# Nanobody swaps against a response regulatory domain-containing protein

The target is a response regulatory domain-containing protein.

Target sequence: MERVIQIVEDDADIRFIVEYVLEDASYKVESFESAKAFLNRSNKEDVDLVILDVMLPDGSGIDLSKTMKEGSTTRGIPVIIMSAHAASEIALTEGAADGFIQKPFDIDHFIKQVNQFIKSRT

Starting nanobody, numbered sequentially along its chain: EVQLVESGGGLVQPGGSLTLSCAASGSSISTKSTAWYRQAPGKKRELVAGITFRLSTDYADSVKGRFTISRDNAKNSVYLQMNSLRAEDTAVYYCAVFVGSRTLSMHWGQGTLVTVSS

In silico complex, binder last:
């Protein structure tokens, strides 16, 4: 069964690498380059994991995660926050996110965390 | 072993267009992710456009709407159509093929110079 992962990341290098790595792991990837693009997405419900960069040009990944947790159809979707800063640990303690990945990241560690969150949902 | 040969670089005026080509040999690219990177003098090499083996595409913000990546698996080739060129697009452009996902191993071509100048 092919699982769907959405990623919000404004840096094209990081976005492409993540798409490549996740596709190689047999996930379907839907990527967005801004908070606005993510909020206007057509697929809000058939998503197994959302990965959000904290620092976006038009908003915060933490705020996007809080918005998802408020939605009746999206609150059950696990959220991983990506950040270069330790401030993302605050999002975990506030319940805004289910996991955290620090940038730059190890590809093997990234995949292991993604796999863990998708398995834990089933 | 894959070998990559870029072509199509040259001197062009602002507002002009160029098509870069990357011919691959020694291995098929149909199951591989490919990309164009560029390096301007004094700058780090940066992604310009990428296309995954599932055909998802990404573009740097600075080129979005002006550049288009494509590939032709039958010709084992990757292309970059560059329109509305600007002086800041001046760089050596490199074709890359990703050969190992878990190690992020990349194979690079020799590069082709694009100069945008009036």
């Amino acid at each position: 069964m092919e699982r769907v992962i959405q990623i919000v990341e404004d840096d094209a290098d990081i976005r492409f690498i993540v798409e490549y790595v996740l596709e190689d792991a047999s996930y379907k990837v839907e990527s967005f380059e801004s908070a606005k693009a993510f909020l206007n997405r057509s697929n809000k419900e058939d998503v197994d994991l959302v990965i959000l960069d904290v620092m976006l040009p038009d908003g915060s990944g933490i705020d996007l995660s809080k918005t998802m947790k408020e939605g009746s159809t999206t609150r059950g979707i696990p959220v991983i926050i990506m950040s270069a800063h330790a401030a993302s640990e605050i999002a975990l303690t506030e319940g805004a996110a289910d996991g955290f990945i620090q940038k730059p990241f190890d590809i093997d560690h990234f995949i292991k965390q993604v796999n863990q969150f998708i398995k834990s949902r089933t | 072993e894959v070998q990559l040969v870029e072509s199509g670089g040259g001197l062009v005026q602002p507002g002009g267009s160029l098509t870069l080509s990357c011919a691959a040999s020694g291995s098929s690219i149909s199951t591989k992710s490919t990309a164009w990177y560029r390096q301007a003098p004094g700058k780090k090499r940066e992604l310009v456009a990428g296309i995954t083996f599932r055909l998802s595409t990404d573009y740097a913000d600075s080129v979005k709407g002006r550049f288009t990546i494509s590939r032709d698996n039958a010709k084992n080739s990757v292309y970059l159509q560059m329109n509305s060129l600007r002086a800041e697009d001046t760089a050596v452009y490199y074709c890359a093929v990703f050969v190992g996902s878990r190690t992020l191993s990349m194979h690079w071509g020799q590069g082709t110079l694009v100069t945008v100048s009036s």

All structures and binding outcomes here are predictions from modelling, not measurements.

## Trial 1

What happens with G to D at position 50 and F to L at position 98? In the binder, G50 (CDR2) grazes target F16, while F98 (CDR3) rests against target F16, I17 and Y20.

Result: Predicted affinity is lower, so the starting design remains the current lead. No reliable pose emerges. A charge beside an aromatic ring or reduced hydrophobic contact could be responsible.

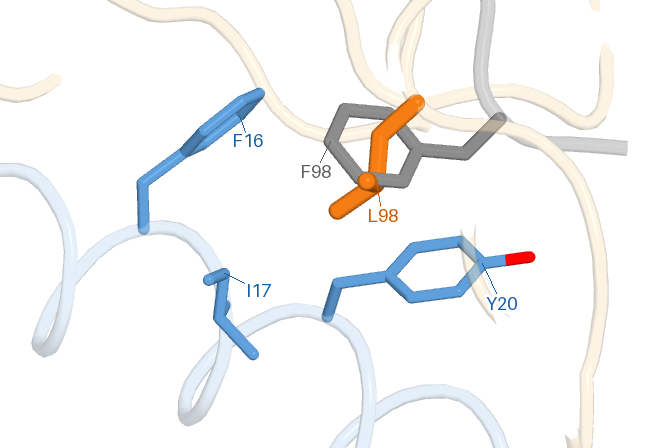
F to L at position 98 near target F16, I17 and Y20, with the old side chain gray, the new one orange and target residues blue. In every panel, a dashed line is a polar contact in that particular model; the text counts only contacts that most of the models share.

## Trial 2

Does F to N at position 53 matter? This CDR2 ring lies against target E23 and D24.

Result: Predicted affinity is about the same, and the swap is not kept. N53 only brushes target E23, suggesting that the ring's contacts with these acidic residues contribute little.

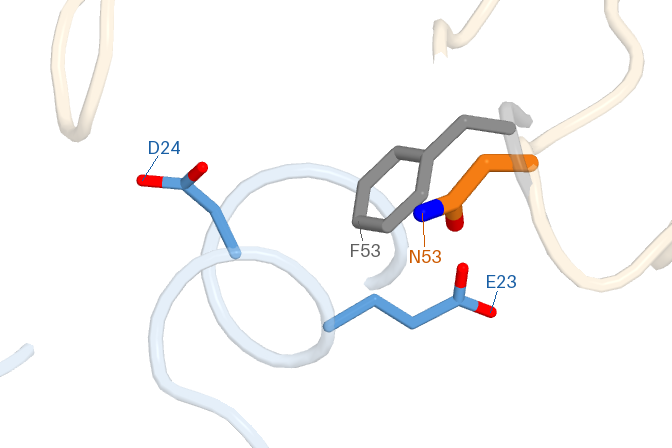
F to N at position 53, with target E23 and D24.

## Trial 3

How does R to N at position 54 fare? R54, in CDR2, forms a salt bridge with target E2 and leans on target E23.

Result: The variant is a poorer predicted binder and is set aside. Its placement is uncertain, but neutral asparagine cannot form the salt bridge, a plausible cause.

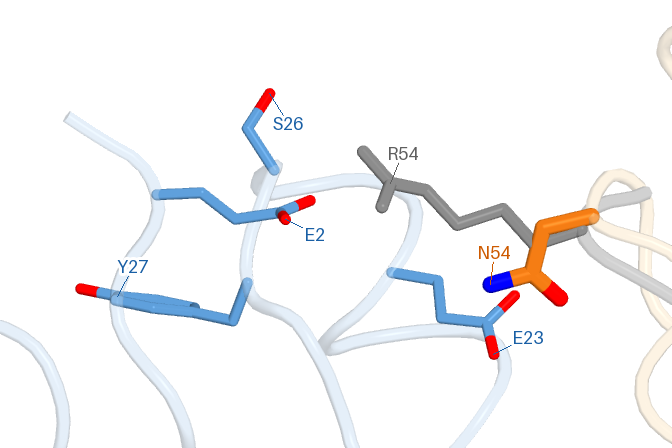
R to N at position 54, overlaid on the current lead's pose, with target E2, E23, S26 and Y27.

## Trial 4

What follows from T to L at position 52 with Y to W at position 59? In CDR2, T52 contacts target F16 and hydrogen-bonds to target E23, while Y59 skims target A12 and R15.

Result: The pair is computed to be strongly unfavorable. There is no dependable pose to inspect. Leucine adds bulk and lacks threonine's hydroxyl, though the tryptophan may share the blame.

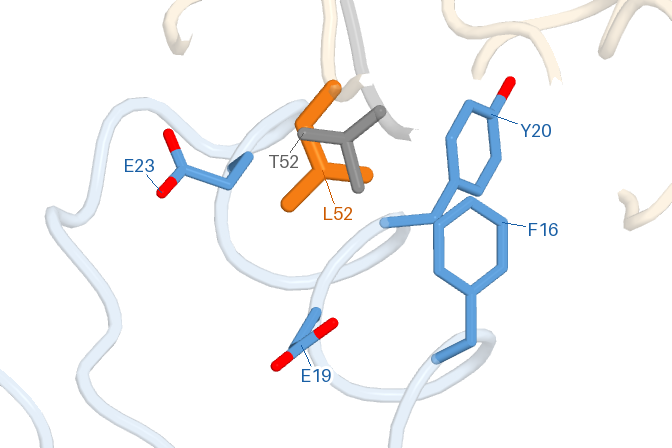
T to L at position 52, with target F16, E19, Y20 and E23.

## Trial 5

What about A to L at position 35 plus R to F at position 54? A35, in CDR1, sits against target F16, and binder R54 pairs with target E2 and touches E23.

Result: Predicted affinity is far lower. The complex cannot be modelled with confidence. Leucine may crowd target F16, and phenylalanine removes a positive charge from acidic surroundings.

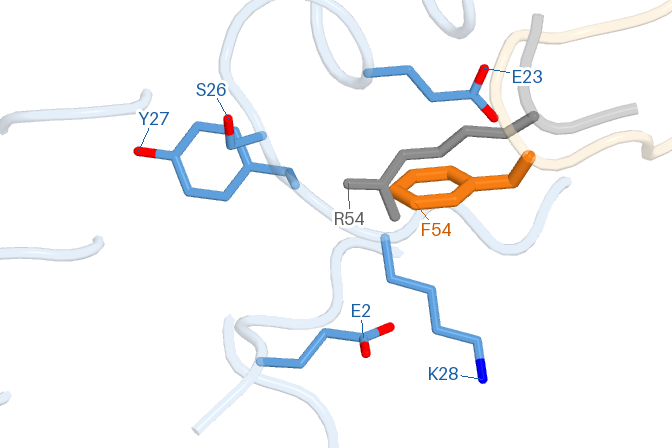
R to F at position 54, with target E2, E23, S26, Y27 and K28.

## Trial 6

How does the binder respond to T to W at position 52 and F to A at position 98? T52 meets target F16 and E23, and F98 covers target F16, I17 and Y20.

Result: This is a much poorer predicted binder. With no trustworthy pose, the cause is open: tryptophan may not fit where threonine does, and alanine probably leaves hydrophobic surface uncovered.

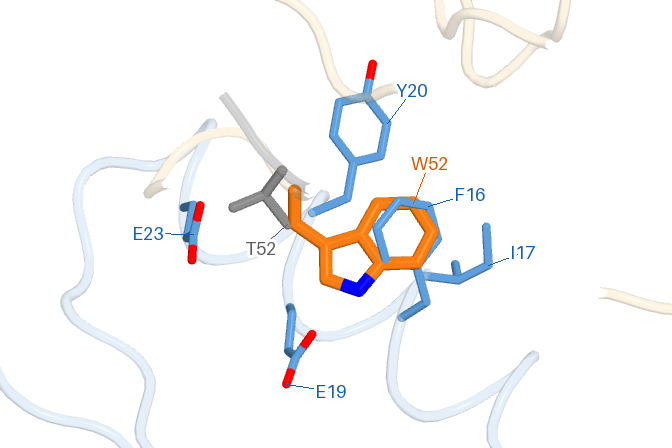
T to W at position 52, overlaid on the current lead's pose, with target F16, I17, E19, Y20 and E23.

## Trial 7

What do A to V at position 35 and T to S at position 52 do together? Both original residues touch target F16, and T52 also hydrogen-bonds to target E23.

Result: The swaps are computed to be highly unfavorable. No clear binding geometry emerges. Both are chemically modest, which suggests a tight fit around target F16, although their effects cannot be separated.

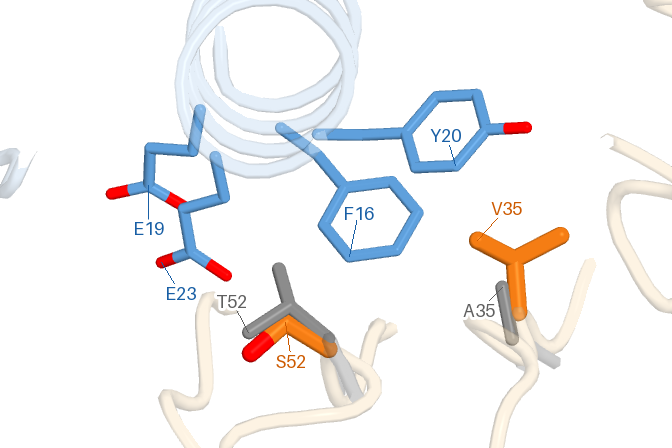
T to S at position 52 and A to V at position 35, overlaid on the current lead's pose, with target F16, E19, Y20 and E23.

## Trial 8

What is the effect of S to L at position 33? This small CDR1 residue nestles against target Y20.

Result: Predicted affinity is much lower from this swap alone. The pose is unresolved, but the space beside target Y20 may be too narrow for leucine.

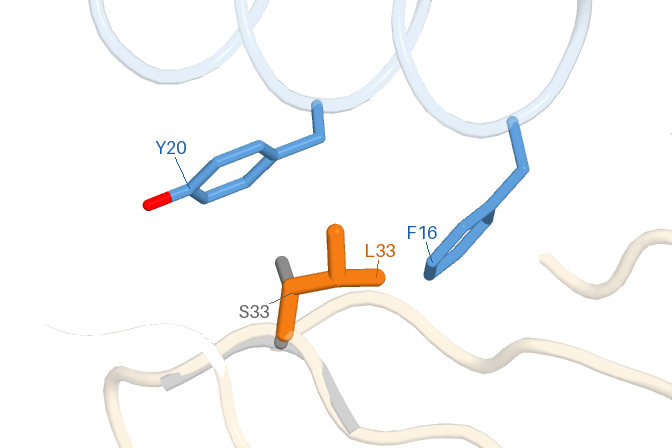
S to L at position 33, overlaid on the current lead's pose, with target F16 and Y20.

## Trial 9

How do D to F at position 58 and G to M at position 100 fare? D58, in CDR2, forms a salt bridge with target R15, touches target F16 and lies near the like-charged target E19. G100, in CDR3, grazes target Y20.

Result: The variant is a far poorer predicted binder. It has no reliable pose. The missing salt bridge or added bulk at either position might contribute.

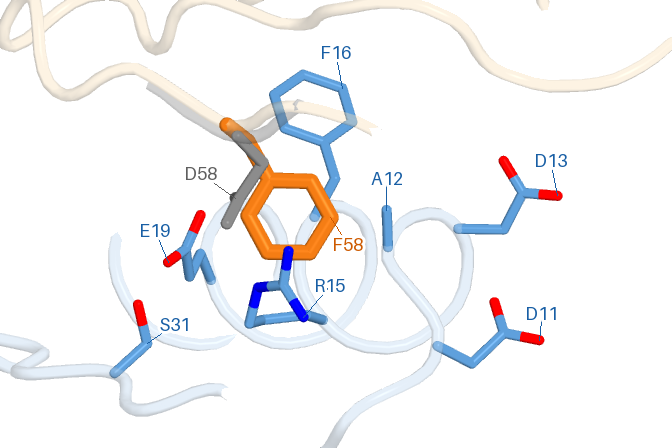
D to F at position 58, overlaid on the current lead's pose, with target D11, A12, D13, R15, F16, E19 and S31.

## Trial 10

What comes of R to E at position 54 with S to T at position 101? R54 pairs with target E2 and contacts E23, while S101, in CDR3, hydrogen-bonds to target D24.

Result: Predicted affinity is far lower, and the starting design is still the current lead. The variant cannot be placed confidently. Repulsion of binder E54 by target E2 and E23 is plausible, though the threonine may also matter.

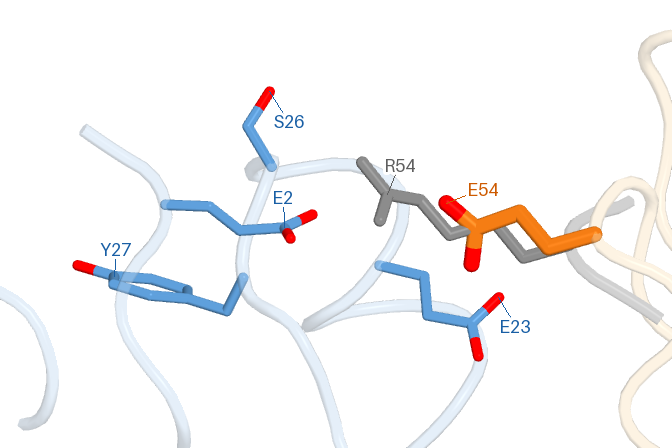
R to E at position 54, overlaid on the current lead's pose, with target E2, E23, S26 and Y27.

## Trial 11

What happens with S to N at position 56 and S to A at position 101? Each serine makes a hydrogen bond, S56 (CDR2) to target E23 and S101 to target D24.

Result: The pair is computed to be favorable, and this variant becomes the current lead. N56 keeps the bond to target E23 and adds one to the backbone of target V29. A101 rests against target Y20 and D24, and its backbone hydrogen-bonds to Y20. In the binder's framework, L47 loses a backbone hydrogen bond to target D13. The amide's longer reach, the alanine's packing or both may outweigh that loss.

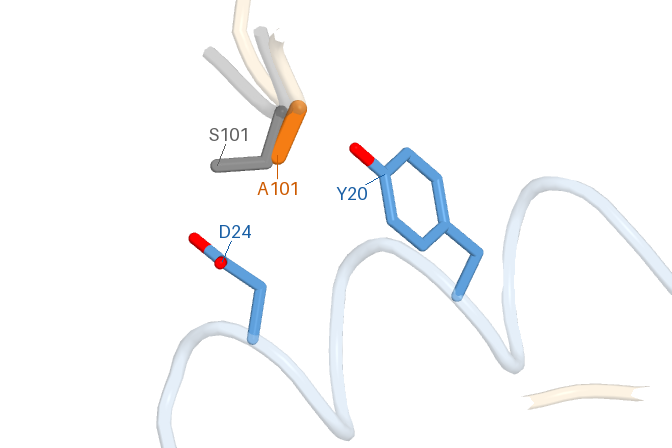
S to A at position 101, with target Y20 and D24.

## Trial 12

Does G to I at position 100 make a difference? The glycine has only glancing contact with target Y20.

Result: Predicted affinity is essentially unchanged, so the current lead keeps G100. I100 lies against target Y20, V21 and D24. Binder F53 gains contact with target Y20 and D24, and binder F98 gains a backbone hydrogen bond to Y20. The contacts do not explain why this larger interface brings no benefit.

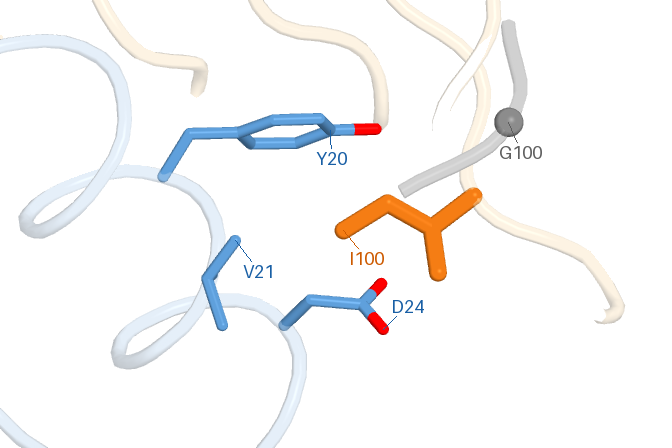
G to I at position 100, with target Y20, V21 and D24.

## Trial 13

What about A to S at position 35 together with D to K at position 58? Both original residues touch target F16, and D58 also forms a salt bridge with target R15, close to target E19.

Result: The combination is computed to be strongly unfavorable and is dropped. No convincing pose is found. Lysine could repel target R15, while serine may put a hydroxyl where a nonpolar surface fits better.

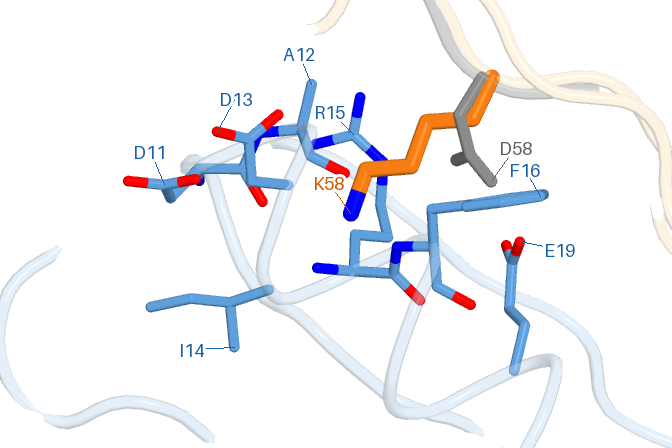
D to K at position 58, overlaid on the current lead's pose, with target D11, A12, D13, I14, R15, F16 and E19.

## Trial 14

What follows from I to V at position 51 and F to L at position 98? I51, in CDR2, only skims target F16, whereas F98 spans target F16, I17 and Y20.

Result: This variant is a much poorer predicted binder than the current lead. V51 still skims target F16, and binder F53 gains contact with target D24. L98 reaches target F16 and Y20 but loses I17. Trial 1 shares this leucine swap, making loss of the ring the likelier cause, although neither trial isolates it.

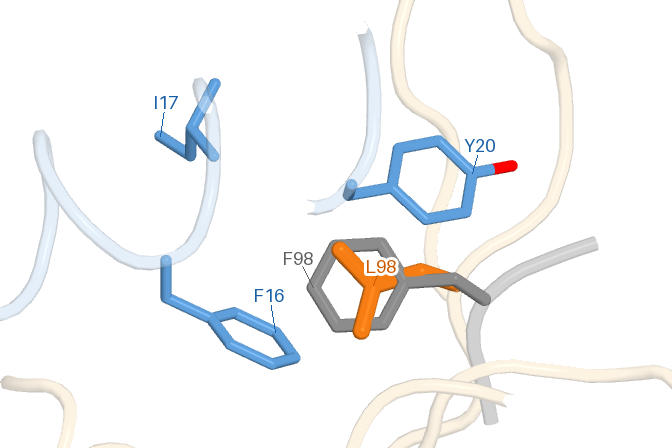
F to L at position 98, with target F16, I17 and Y20.

## Trial 15

How does D to N at position 58 fare? D58 lies against target R15 and F16, with its charge attracted to R15 and repelled by target E19.

Result: The swap is computed to be roughly neutral and is not carried forward. N58 preserves the packing and hydrogen-bonds to target R15 and E19. Those bonds and the relief of repulsion may offset the lost salt bridge.

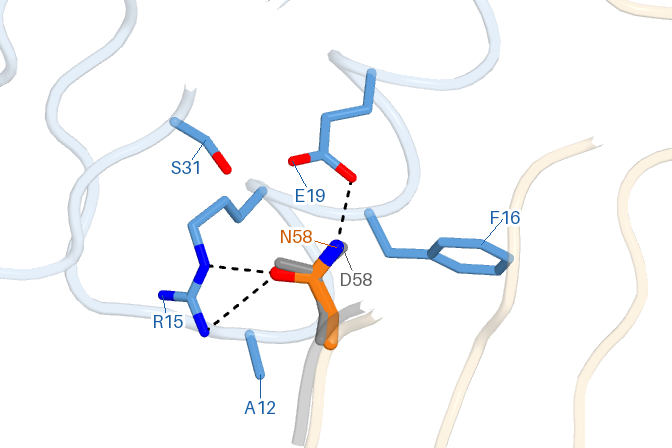
D to N at position 58, with target A12, R15, F16, E19 and S31.

## Trial 16

What is the effect of S to A at position 33? In the current lead, S33 still sits against target Y20.

Result: Predicted affinity is higher, and A33 joins the current lead. It contacts both target F16 and Y20. Taken with the leucine in trial 8, this suggests that the space by these rings suits a nonpolar side chain only if it is small.

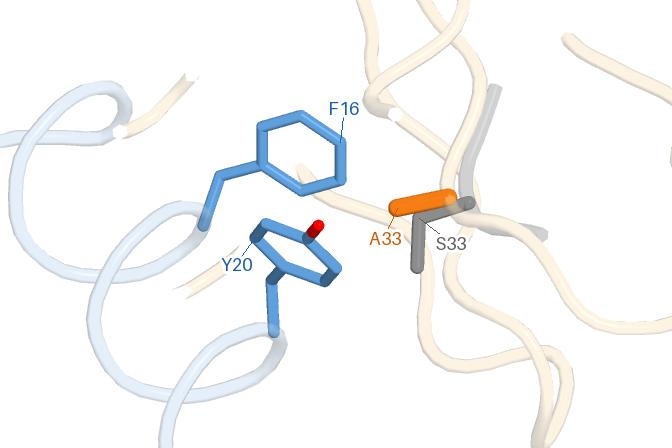
S to A at position 33, with target F16 and Y20.

## Trial 17

What do V to F at position 99 and G to N at position 100 do together? In the current lead's CDR3, V99 brushes target Y20, and the G100 backbone hydrogen-bonds to it.

Result: The variant is a better predicted binder and becomes the current lead. F99 still only brushes target Y20, and N100 keeps the backbone bond. Elsewhere, binder T52 gains contact with target E19. The local contacts do not explain the gain, which cannot be assigned to either swap.

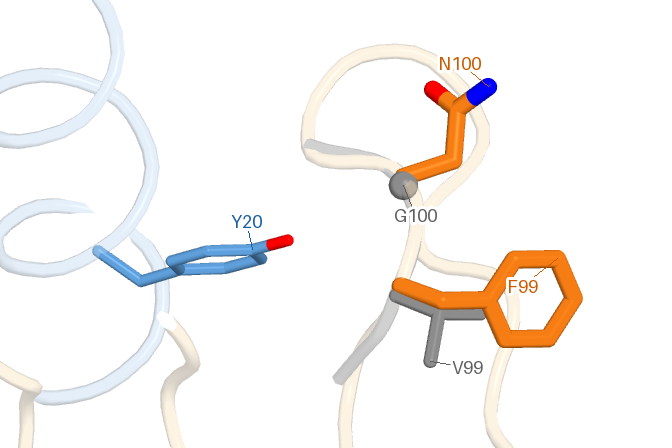
G to N at position 100 and V to F at position 99, with target Y20.

## The best-ranked design

The variant from trial 17 ranks highest and is a far better predicted binder than the start. It carries A33, N56, F99, N100 and A101.

Final sequence: EVQLVESGGGLVQPGGSLTLSCAASGSSISTKATAWYRQAPGKKRELVAGITFRLNTDYADSVKGRFTISRDNAKNSVYLQMNSLRAEDTAVYYCAVFFNARTLSMHWGQGTLVTVSS

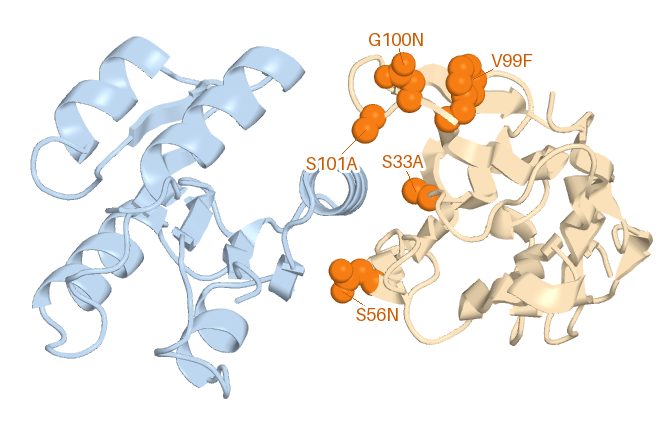
The whole final complex, with the target pale blue, the binder pale orange and side chains that differ from the start as orange spheres.

## What this target wants from a binder

The predictions favor a close nonpolar fit around the target's helical F16, I17 and Y20. The binder supplies small alanines at 33 and 35, an aromatic ring at 98, and leucines at 47 and 104, though those leucines are never varied. In CDR3, the backbones of N100 and A101 hydrogen-bond to target Y20.

Around that patch, the predictions favor matched polar groups. Binder T52 and N56 hydrogen-bond to target E23, and positively charged R54 pairs with target E2. Position 58 accepts D or N beside target R15. The final model also has salt bridges from binder K64 to target E33 and binder R102 to target D108, whose importance is untested.

The predictions argue against bulk at 33 and loss of the arginine at 54. Less firmly, because the evidence comes from paired swaps, they discourage replacing A35, T52 or F98, or putting F or K at 58. Extra contact alone, as with isoleucine at 100, need not raise predicted affinity.